Nanobody variants against aspartate 1-decarboxylase

The target is aspartate 1-decarboxylase from Thermoproteaceae, an enzyme that converts aspartate to beta-alanine. The site is a surface of strands and adjoining loops, where valines and glycines lie among charged side chains.

Target sequence: MPVLLRAKAHGLVVTGKNLHYEGSLTLGRDIIEAAGFYPLEKVEVYNVTNGARFTTYVIPGRPGEVVLNGAAARLGEVGDVIIVAAYECVANPASHIATIAIFEGNKLKEVRKISLSDMY

Starting nanobody sequence: QVQLVESGGALVQPGGSLRLSCAASGFTFKFYVERWYRQAPGKEREWVAGIIPTIGYTSYEDSVEGRFTISRDDARNTVYLQMNSLKPEDTAVYYCTKLRLINGGEGVEEYWGQGTQVTVSS

Predicted structure:
């Protein structure tokens, strides 16, 4: 079974760091809802500003919040721009739909749904 | 051509105040992240304060929180750093940076000023 993109959020700006907290990514509830993430979901984080890439899990925070916790705090700075992506194993790729949430400075701009057929 | 010009750096006594300015020109786009950094002699550059204009969010490095305030004036394309209760360890060159989103937020461009010297000494 292939692993396909399920949800992606981009244009997110880091609002805080907490080195002495459990390793995680805090995302505001507004961001989680718009992108269709789940609390505790495994995510890949791509730091567009510095090129770092790492894996962590999501915890909910206040609206607009993006906080790098634990070891993740060493992989970015406040004000860095990140992409957050979740993937899933898919038994039927032909019916798969991914959610893309586009932010500008942590303000939601657009949400798109894309399917495999949109690629062809 | 984008230009960022910092000003307001000076020699001040401990406990004094300064207000730094960073004026931006030469652009037709929006900046989505604005930050202040500082670099003391022989040290790595460190983040001081940041603002996300779209949501009005401000944040500060722990050692300056409560003493420094970042703000901006949209009409003048200027970001400020108000520095109160200055300490000798605040001595550094202060840089402003501004960041735009490109390619729909899949890329960034970051711009830096030349810096302004702040010296806190008796």
């Amino acid at each position: 079974m292939p692993v396909l993109l399920r949800a992606k959020a981009h244009g997110l700006v880091v609002t805080g760091k907490n080195l002495h907290y459990e390793g995680s990514l805090t995302l505001g509830r507004d961001i989680i809802e718009a992108a269709g993430f789940y609390p505790l979901e495994k995510v890949e984080v791509y730091n567009v500003t510095n090129g770092a890439r790492f894996t962590t899990y999501v915890i909910p925070g206040r609206p607009g919040e993006v906080v790098l916790n634990g070891a993740a705090a060493r992989l970015g700075e406040v004000g860095d721009v990140i992409i957050v992506a979740a993937y899933e194993c898919v038994a039927n790729p032909a019916s798969h739909i991914a959610t893309i949430a586009i932010f500008e400075g942590n303000k939601l701009k657009e949400v798109r749904k894309i399917s495999l057929s949109d690629m062809y | 051509q984008v230009q960022l010009v910092e000003s307001g750096g000076a020699l001040v006594q401990p406990g004094g105040s300064l207000r730094l300015s960073c004026a931006a020109s030469g652009f037709t786009f929006k900046f989505y992240v604005e930050r202040w950094y500082r670099q003391a002699p022989g040290k790595e550059r460190e983040w001081v304060a940041g603002i996300i204009p779209t949501i009005g969010y401000t944040s500060y490095e722990d050692s300056v929180e409560g003493r420094f305030t970042i703000s901006r004036d949209d009409a003048r394309n200027t970001v400020y750093l108000q520095m109160n209760s200055l300490k000798p360890e605040d001595t550094a060159v202060y840089y402003c940076t501004k960041l735009r989103l490109i390619n729909g937020g899949e890329g960034v461009e970051e711009y830096w000023g030349q810096g302004t010297q702040v010296t806190v000494s008796s």

All structures and outcomes here are computed rather than measured. Residues are numbered sequentially along each chain, without an antibody numbering scheme.

The first variant, with isoleucine in place of Tyr57 in the binder's CDR2, is predicted to engage the target less strongly than the start does. The tyrosine rests against target Thr15. The variant has no reliable modelled pose, so the cause is uncertain, and tyrosine stays.

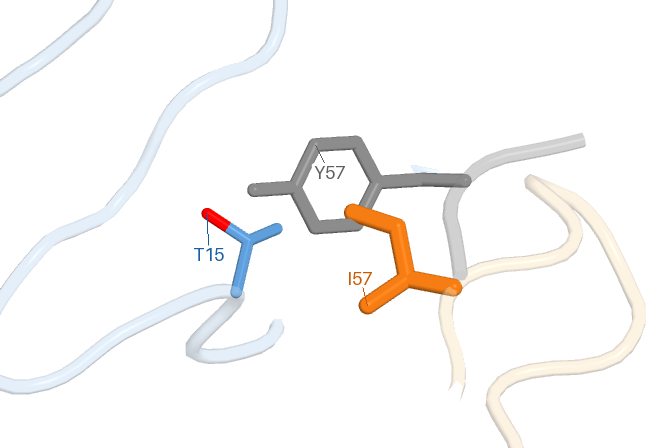
Isoleucine in place of binder Tyr57 near target Thr15, with the old side chain gray, the new one orange and the target's residues blue. The close-ups each come from a single predicted structure, whose polar contacts are dashed; the description keeps to bonds found in a majority of the models.

With glutamate in place of Thr54 in CDR2 and leucine in place of Glu106 in CDR3, the predicted binding outlook is strongly negative. Binder Thr54 hydrogen-bonds to the backbone of target Gly105, while binder Glu106 forms a salt bridge with target Lys8 and a hydrogen bond with target His10. The variant cannot be placed with confidence, and the pairing leaves the responsible edit unclear. Neither is kept.

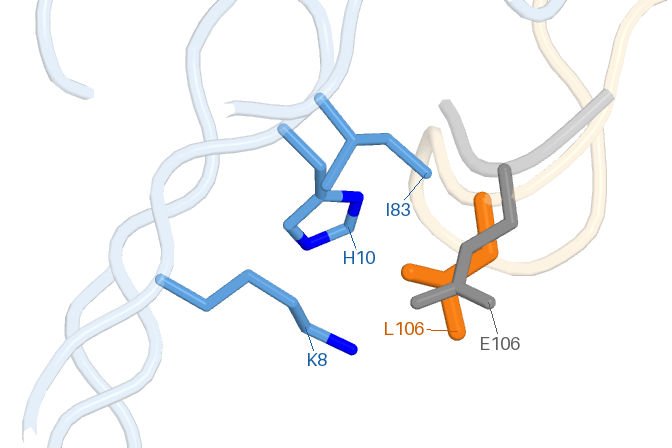
Leucine in place of binder Glu106, with target Lys8, His10 and Ile83.

Relative to the start, aspartate in place of Leu99 in CDR3 makes the predicted interaction far weaker. The leucine lies against target Val81. No dependable pose emerges for aspartate, but a charge would plausibly be costly beside that nonpolar side chain.

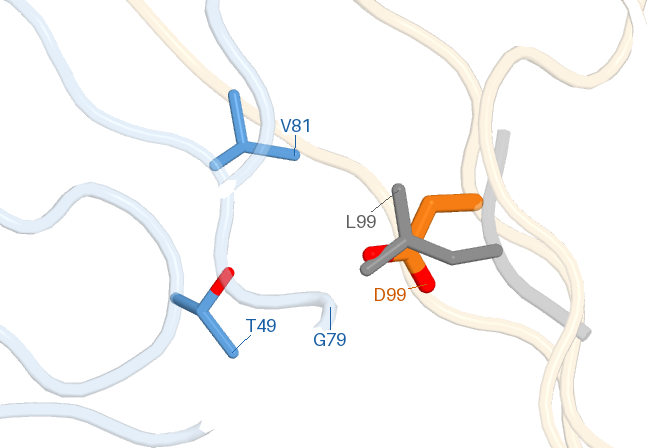
Aspartate in place of binder Leu99, with target Thr49, Gly79 and Val81.

With tyrosine in place of the binder's Thr54, the interface is expected to be far less stable. The pose is again uncertain. A large ring may not fit where the small threonine reaches the backbone of target Gly105.

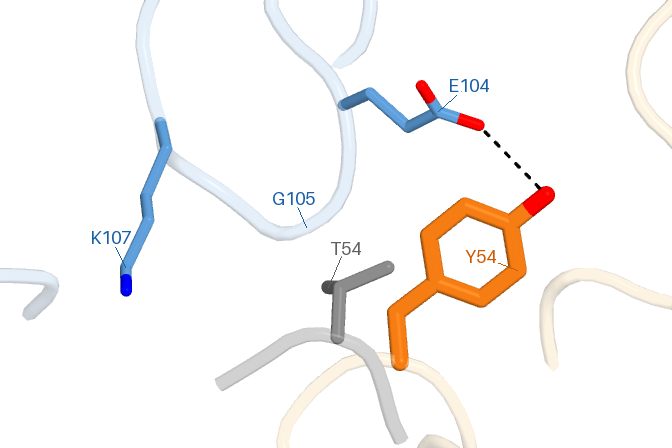
Tyrosine in place of binder Thr54, with target Glu104, Gly105 and Lys107.

The variant with valine in place of Tyr32 in CDR1 is predicted to engage the target more strongly, and becomes the best design so far. Valine keeps the packing against target Glu104 and Gly105 but gives up tyrosine's hydrogen bond to that glutamate, which binder Leu101 also stops touching. These losses do not explain the gain, though a compact side chain may simply sit more comfortably here.

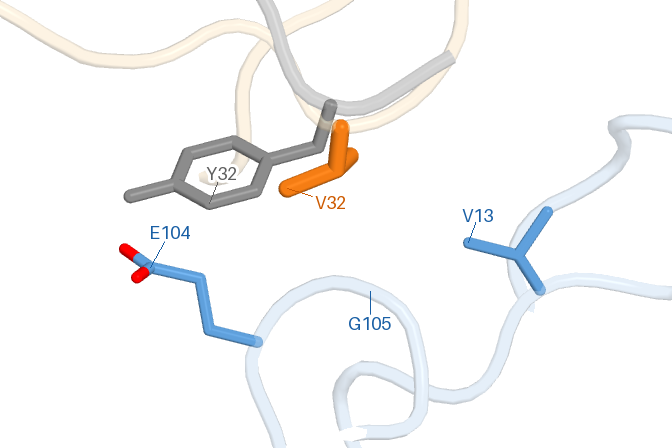
Valine in place of binder Tyr32, with target Val13, Glu104 and Gly105.

For arginine in place of Ile52 in CDR2, the computed binding outlook is much worse than for the Val32 design. Isoleucine nestles against target Val13 and Gly105, whereas the arginine variant has no trustworthy pose. A long, charged side chain probably suits this small nonpolar patch poorly.

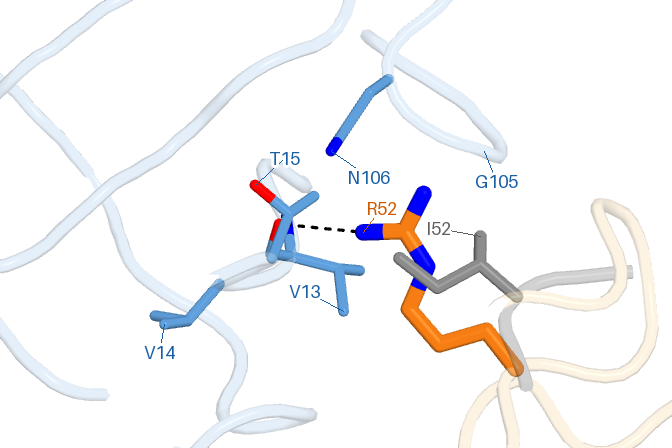
Arginine in place of binder Ile52, with target Val13, Val14, Thr15, Gly105 and Asn106.

Relative to the best design so far, tyrosine in place of binder Ile52 together with leucine in place of binder Thr54 weakens the predicted interaction. Tyrosine lies along target Val13, Val14 and Thr15 and hydrogen-bonds to the Val14 backbone, while leucine meets target Glu104. Both positions lose contact with target Gly105, however, and binder Arg35 loses its salt bridge to target Asp80. The new contacts apparently fail to compensate, though neither edit can be singled out.

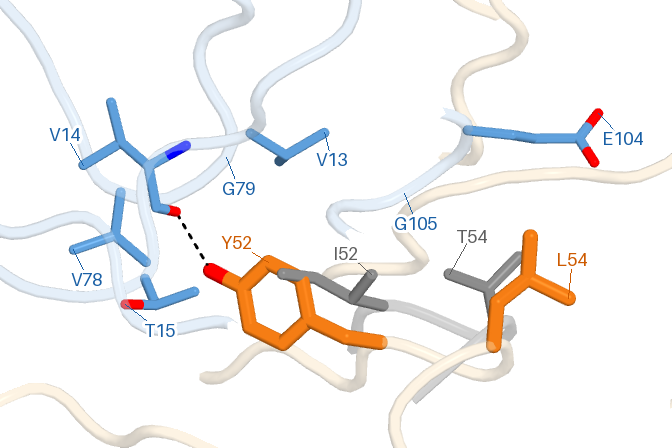
Tyrosine in place of binder Ile52 and leucine in place of binder Thr54, with target residues including Val13, Val14, Thr15, Glu104 and Gly105.

With only leucine in place of binder Glu106, the modelled interface is plausibly as stable as before, and the edit is not kept. Leucine still touches target His10 but loses the hydrogen bond to it and the salt bridge to target Lys8. Binder Arg35 loses its bridge too, while binder Thr54 gains contact with target Lys107. This tolerance points to glutamate at position 54 as the likelier problem in the earlier pair, although that variant still had Tyr32.

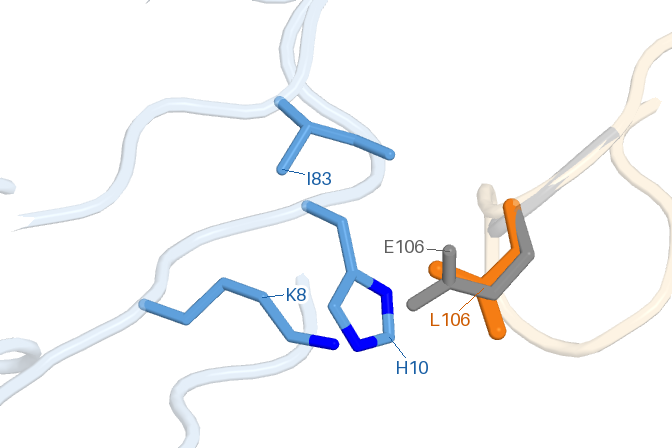
Leucine in place of binder Glu106, beside target Lys8, His10 and Ile83.

The variant with glycine in place of Arg35 in CDR1 is predicted to bind less strongly than the best design so far. Arginine leans on target Gly79 and pairs with target Asp80, while glycine makes no lasting contact. Since the previous variant loses that salt bridge without an overall cost, arginine's reach and packing may matter as well as its charge.

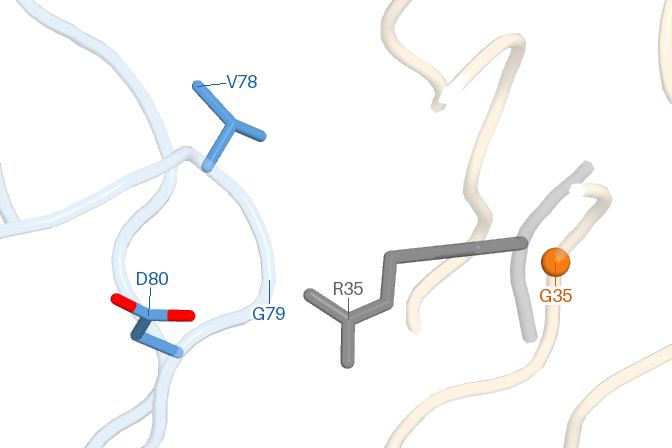
Glycine in place of binder Arg35, with target Val78, Gly79 and Asp80.

For aspartate in place of Gly104 in CDR3, the predicted binding outlook is positive, and the edit is carried forward with Val32. The backbone hydrogen bond to target His10 remains, while the new side chain meets target Ile102 and forms salt bridges with target Lys109 and Arg112. Binder Lys30 also pairs with target Glu104. Placing an acid beside this basic patch is the likely source of the gain.

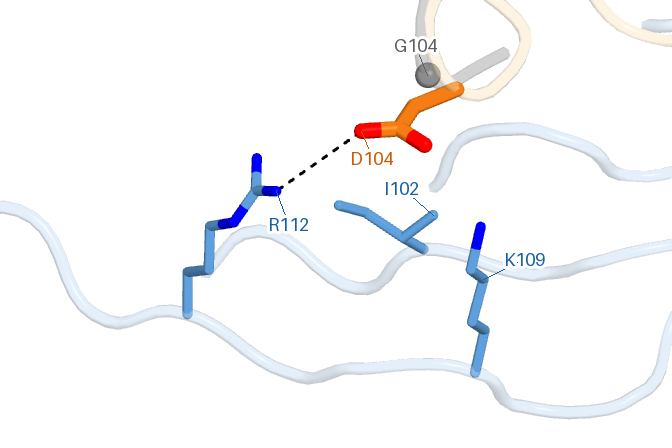
Aspartate in place of binder Gly104, with target Ile102, Lys109 and Arg112.

Relative to that design, threonine in place of binder Leu99 leaves the predicted interaction about the same, so leucine stays. Here leucine only grazes target Thr49 and Val81, and threonine grazes Val81, so there is probably little packing to lose. Binder Ile55 also parts from target Asn106.

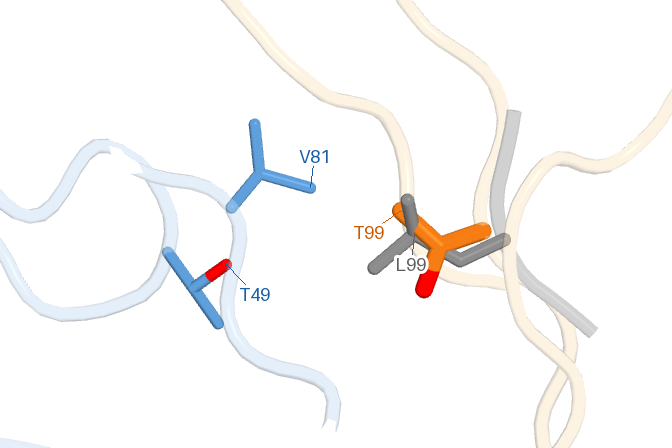
Threonine in place of binder Leu99, with target Thr49 and Val81.

With tyrosine in place of Val33 in CDR1, the interface is expected to be less stable. Tyrosine keeps valine's contacts with target Val13 and Gly79 and adds target Val78, and new packing appears elsewhere. Yet binder Arg35 leaves target Gly79, binder Thr54 loses a hydrogen bond to the backbone of target Glu104, and binder Ile55 leaves target Asn106. The ring seems to displace its neighbours, and is not kept.

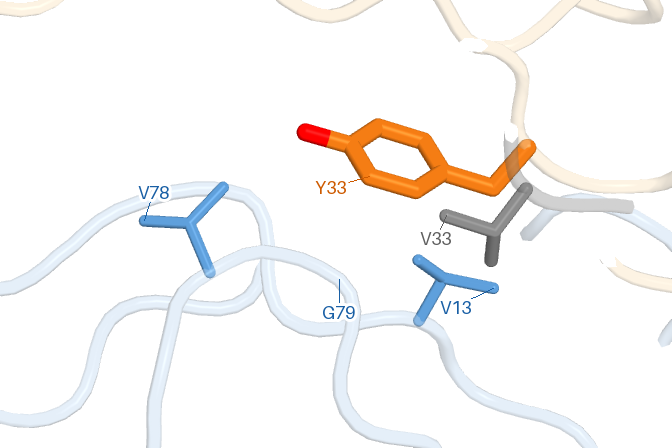
Tyrosine in place of binder Val33, with target Val13, Val78 and Gly79.

The variant with histidine in place of the binder's own Gly105, in CDR3, is predicted to engage less strongly than the best design so far. Glycine just brushes target Gly11, Val48, Val81 and Ile83. Histidine instead contacts target Ile102 and Glu104 and hydrogen-bonds to the backbone of target Phe103. It may crowd out binder Asp104, which loses target Ile102 and Lys109. The salt bridge from binder Lys30 also disappears.

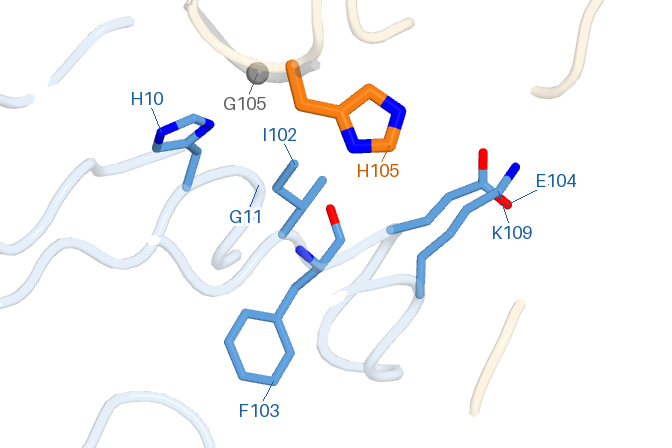
Histidine in place of binder Gly105, with target residues including Ile102, Phe103, Glu104 and Lys109.

With threonine in place of binder Val33 and serine in place of binder Tyr57, the computed binding outlook improves, and both edits are carried forward. Threonine, similar in size to valine, gives up target Val13 but stays against target Gly79 and hydrogen-bonds to its backbone. Serine scarcely reaches target Thr15, whose backbone now bonds to binder Ser59. Binder Val32 and Trp47 gain contact with target Val13 and Glu77 respectively, while binder Lys30 loses its salt bridge. The new hydrogen bonds may explain the gain, but neither edit can be credited alone.

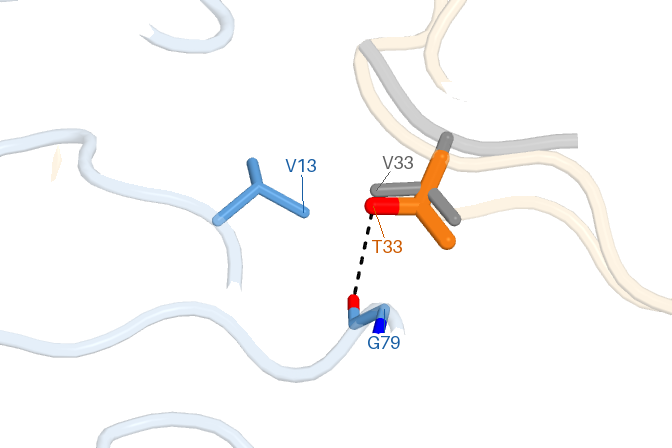
Threonine in place of binder Val33, with target Val13 and Gly79.

Relative to this new best design, asparagine in place of binder Leu99 makes the predicted interaction weaker. Both side chains skim target Thr49 and Gly79, but asparagine loses the light touch on target Val81, and binder Ser59 loses its bond to target Thr15. Considered alongside aspartate and threonine, this suggests that the position prefers some nonpolar surface.

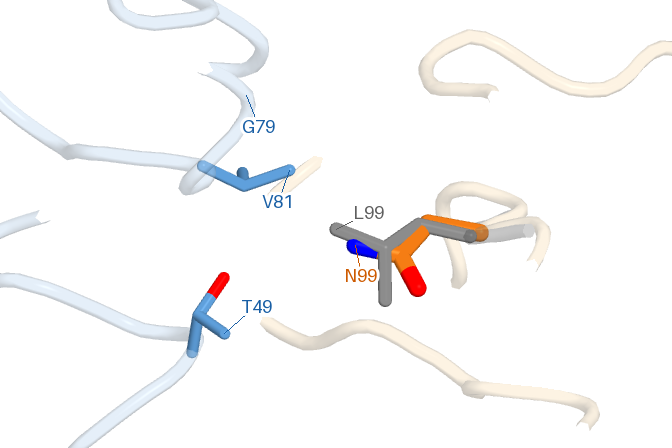
Asparagine in place of binder Leu99, with target Thr49, Gly79 and Val81.

With serine in place of Val32 and lysine in place of Arg35, both in CDR1, the modelled interface is far less stable, and neither edit is kept. Serine holds none of valine's contacts with target Val13, Glu104 and Gly105. Lysine retains target Gly79 and Asp80 but lacks arginine's hydrogen bond to the backbone of target Val78. Binder Thr33 and Ser59 also lose their hydrogen bonds, and binder Ile55 leaves target Asn106. Either edit or both could be responsible.

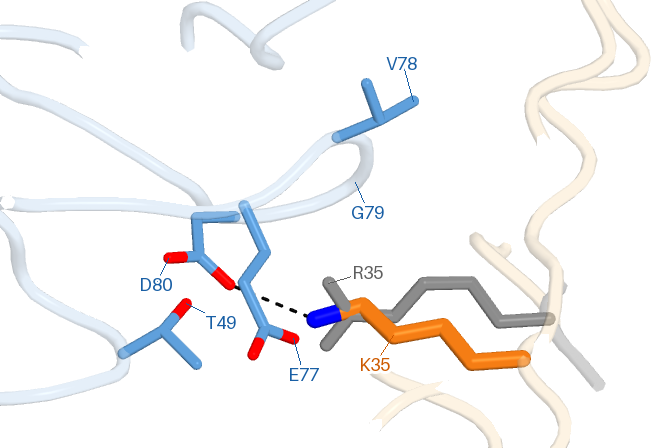
Lysine in place of binder Arg35, with target Thr49, Glu77, Val78, Gly79 and Asp80.

The best design overall carries Val32, Thr33, Ser57 and Asp104. It is predicted to bind far better than the start, and its interface is modelled with confidence.

Final sequence: QVQLVESGGALVQPGGSLRLSCAASGFTFKFVTERWYRQAPGKEREWVAGIIPTIGSTSYEDSVEGRFTISRDDARNTVYLQMNSLKPEDTAVYYCTKLRLINDGEGVEEYWGQGTQVTVSS

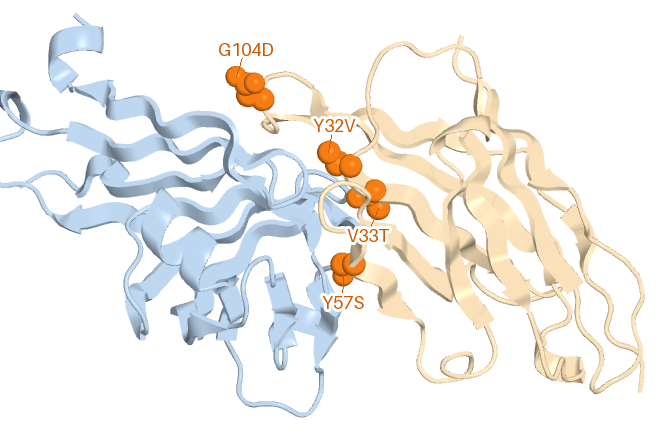
The whole final complex, with the target pale blue, the binder pale orange and the side chains that differ from the start as orange spheres.

The predictions favor compact binder side chains over target Val13, Gly79 and Gly105: valine at 32 and isoleucine at 52 for packing, and threonines at 33 and 54 for hydrogen bonds to the target backbone. The support for binder Thr33 comes only in combination with Ser57. They also favor arginine at binder position 35, spanning target Val78 to Asp80, and aspartate at binder position 104, facing target Lys109 and Arg112. Binder Trp47, Ile55, Leu101 and Val108 supply further packing, though no variant tests them.

There is more latitude at binder position 106, which accepts glutamate or leucine, and at 99, which accepts leucine or threonine. The predictions disfavor bulky replacements at binder positions 33, 54 and 105, arginine at 52, glycine at 35, isoleucine at 57, and aspartate or asparagine at 99. On this surface, a larger side chain that gains contacts while its neighbours lose theirs tends to lower predicted binding.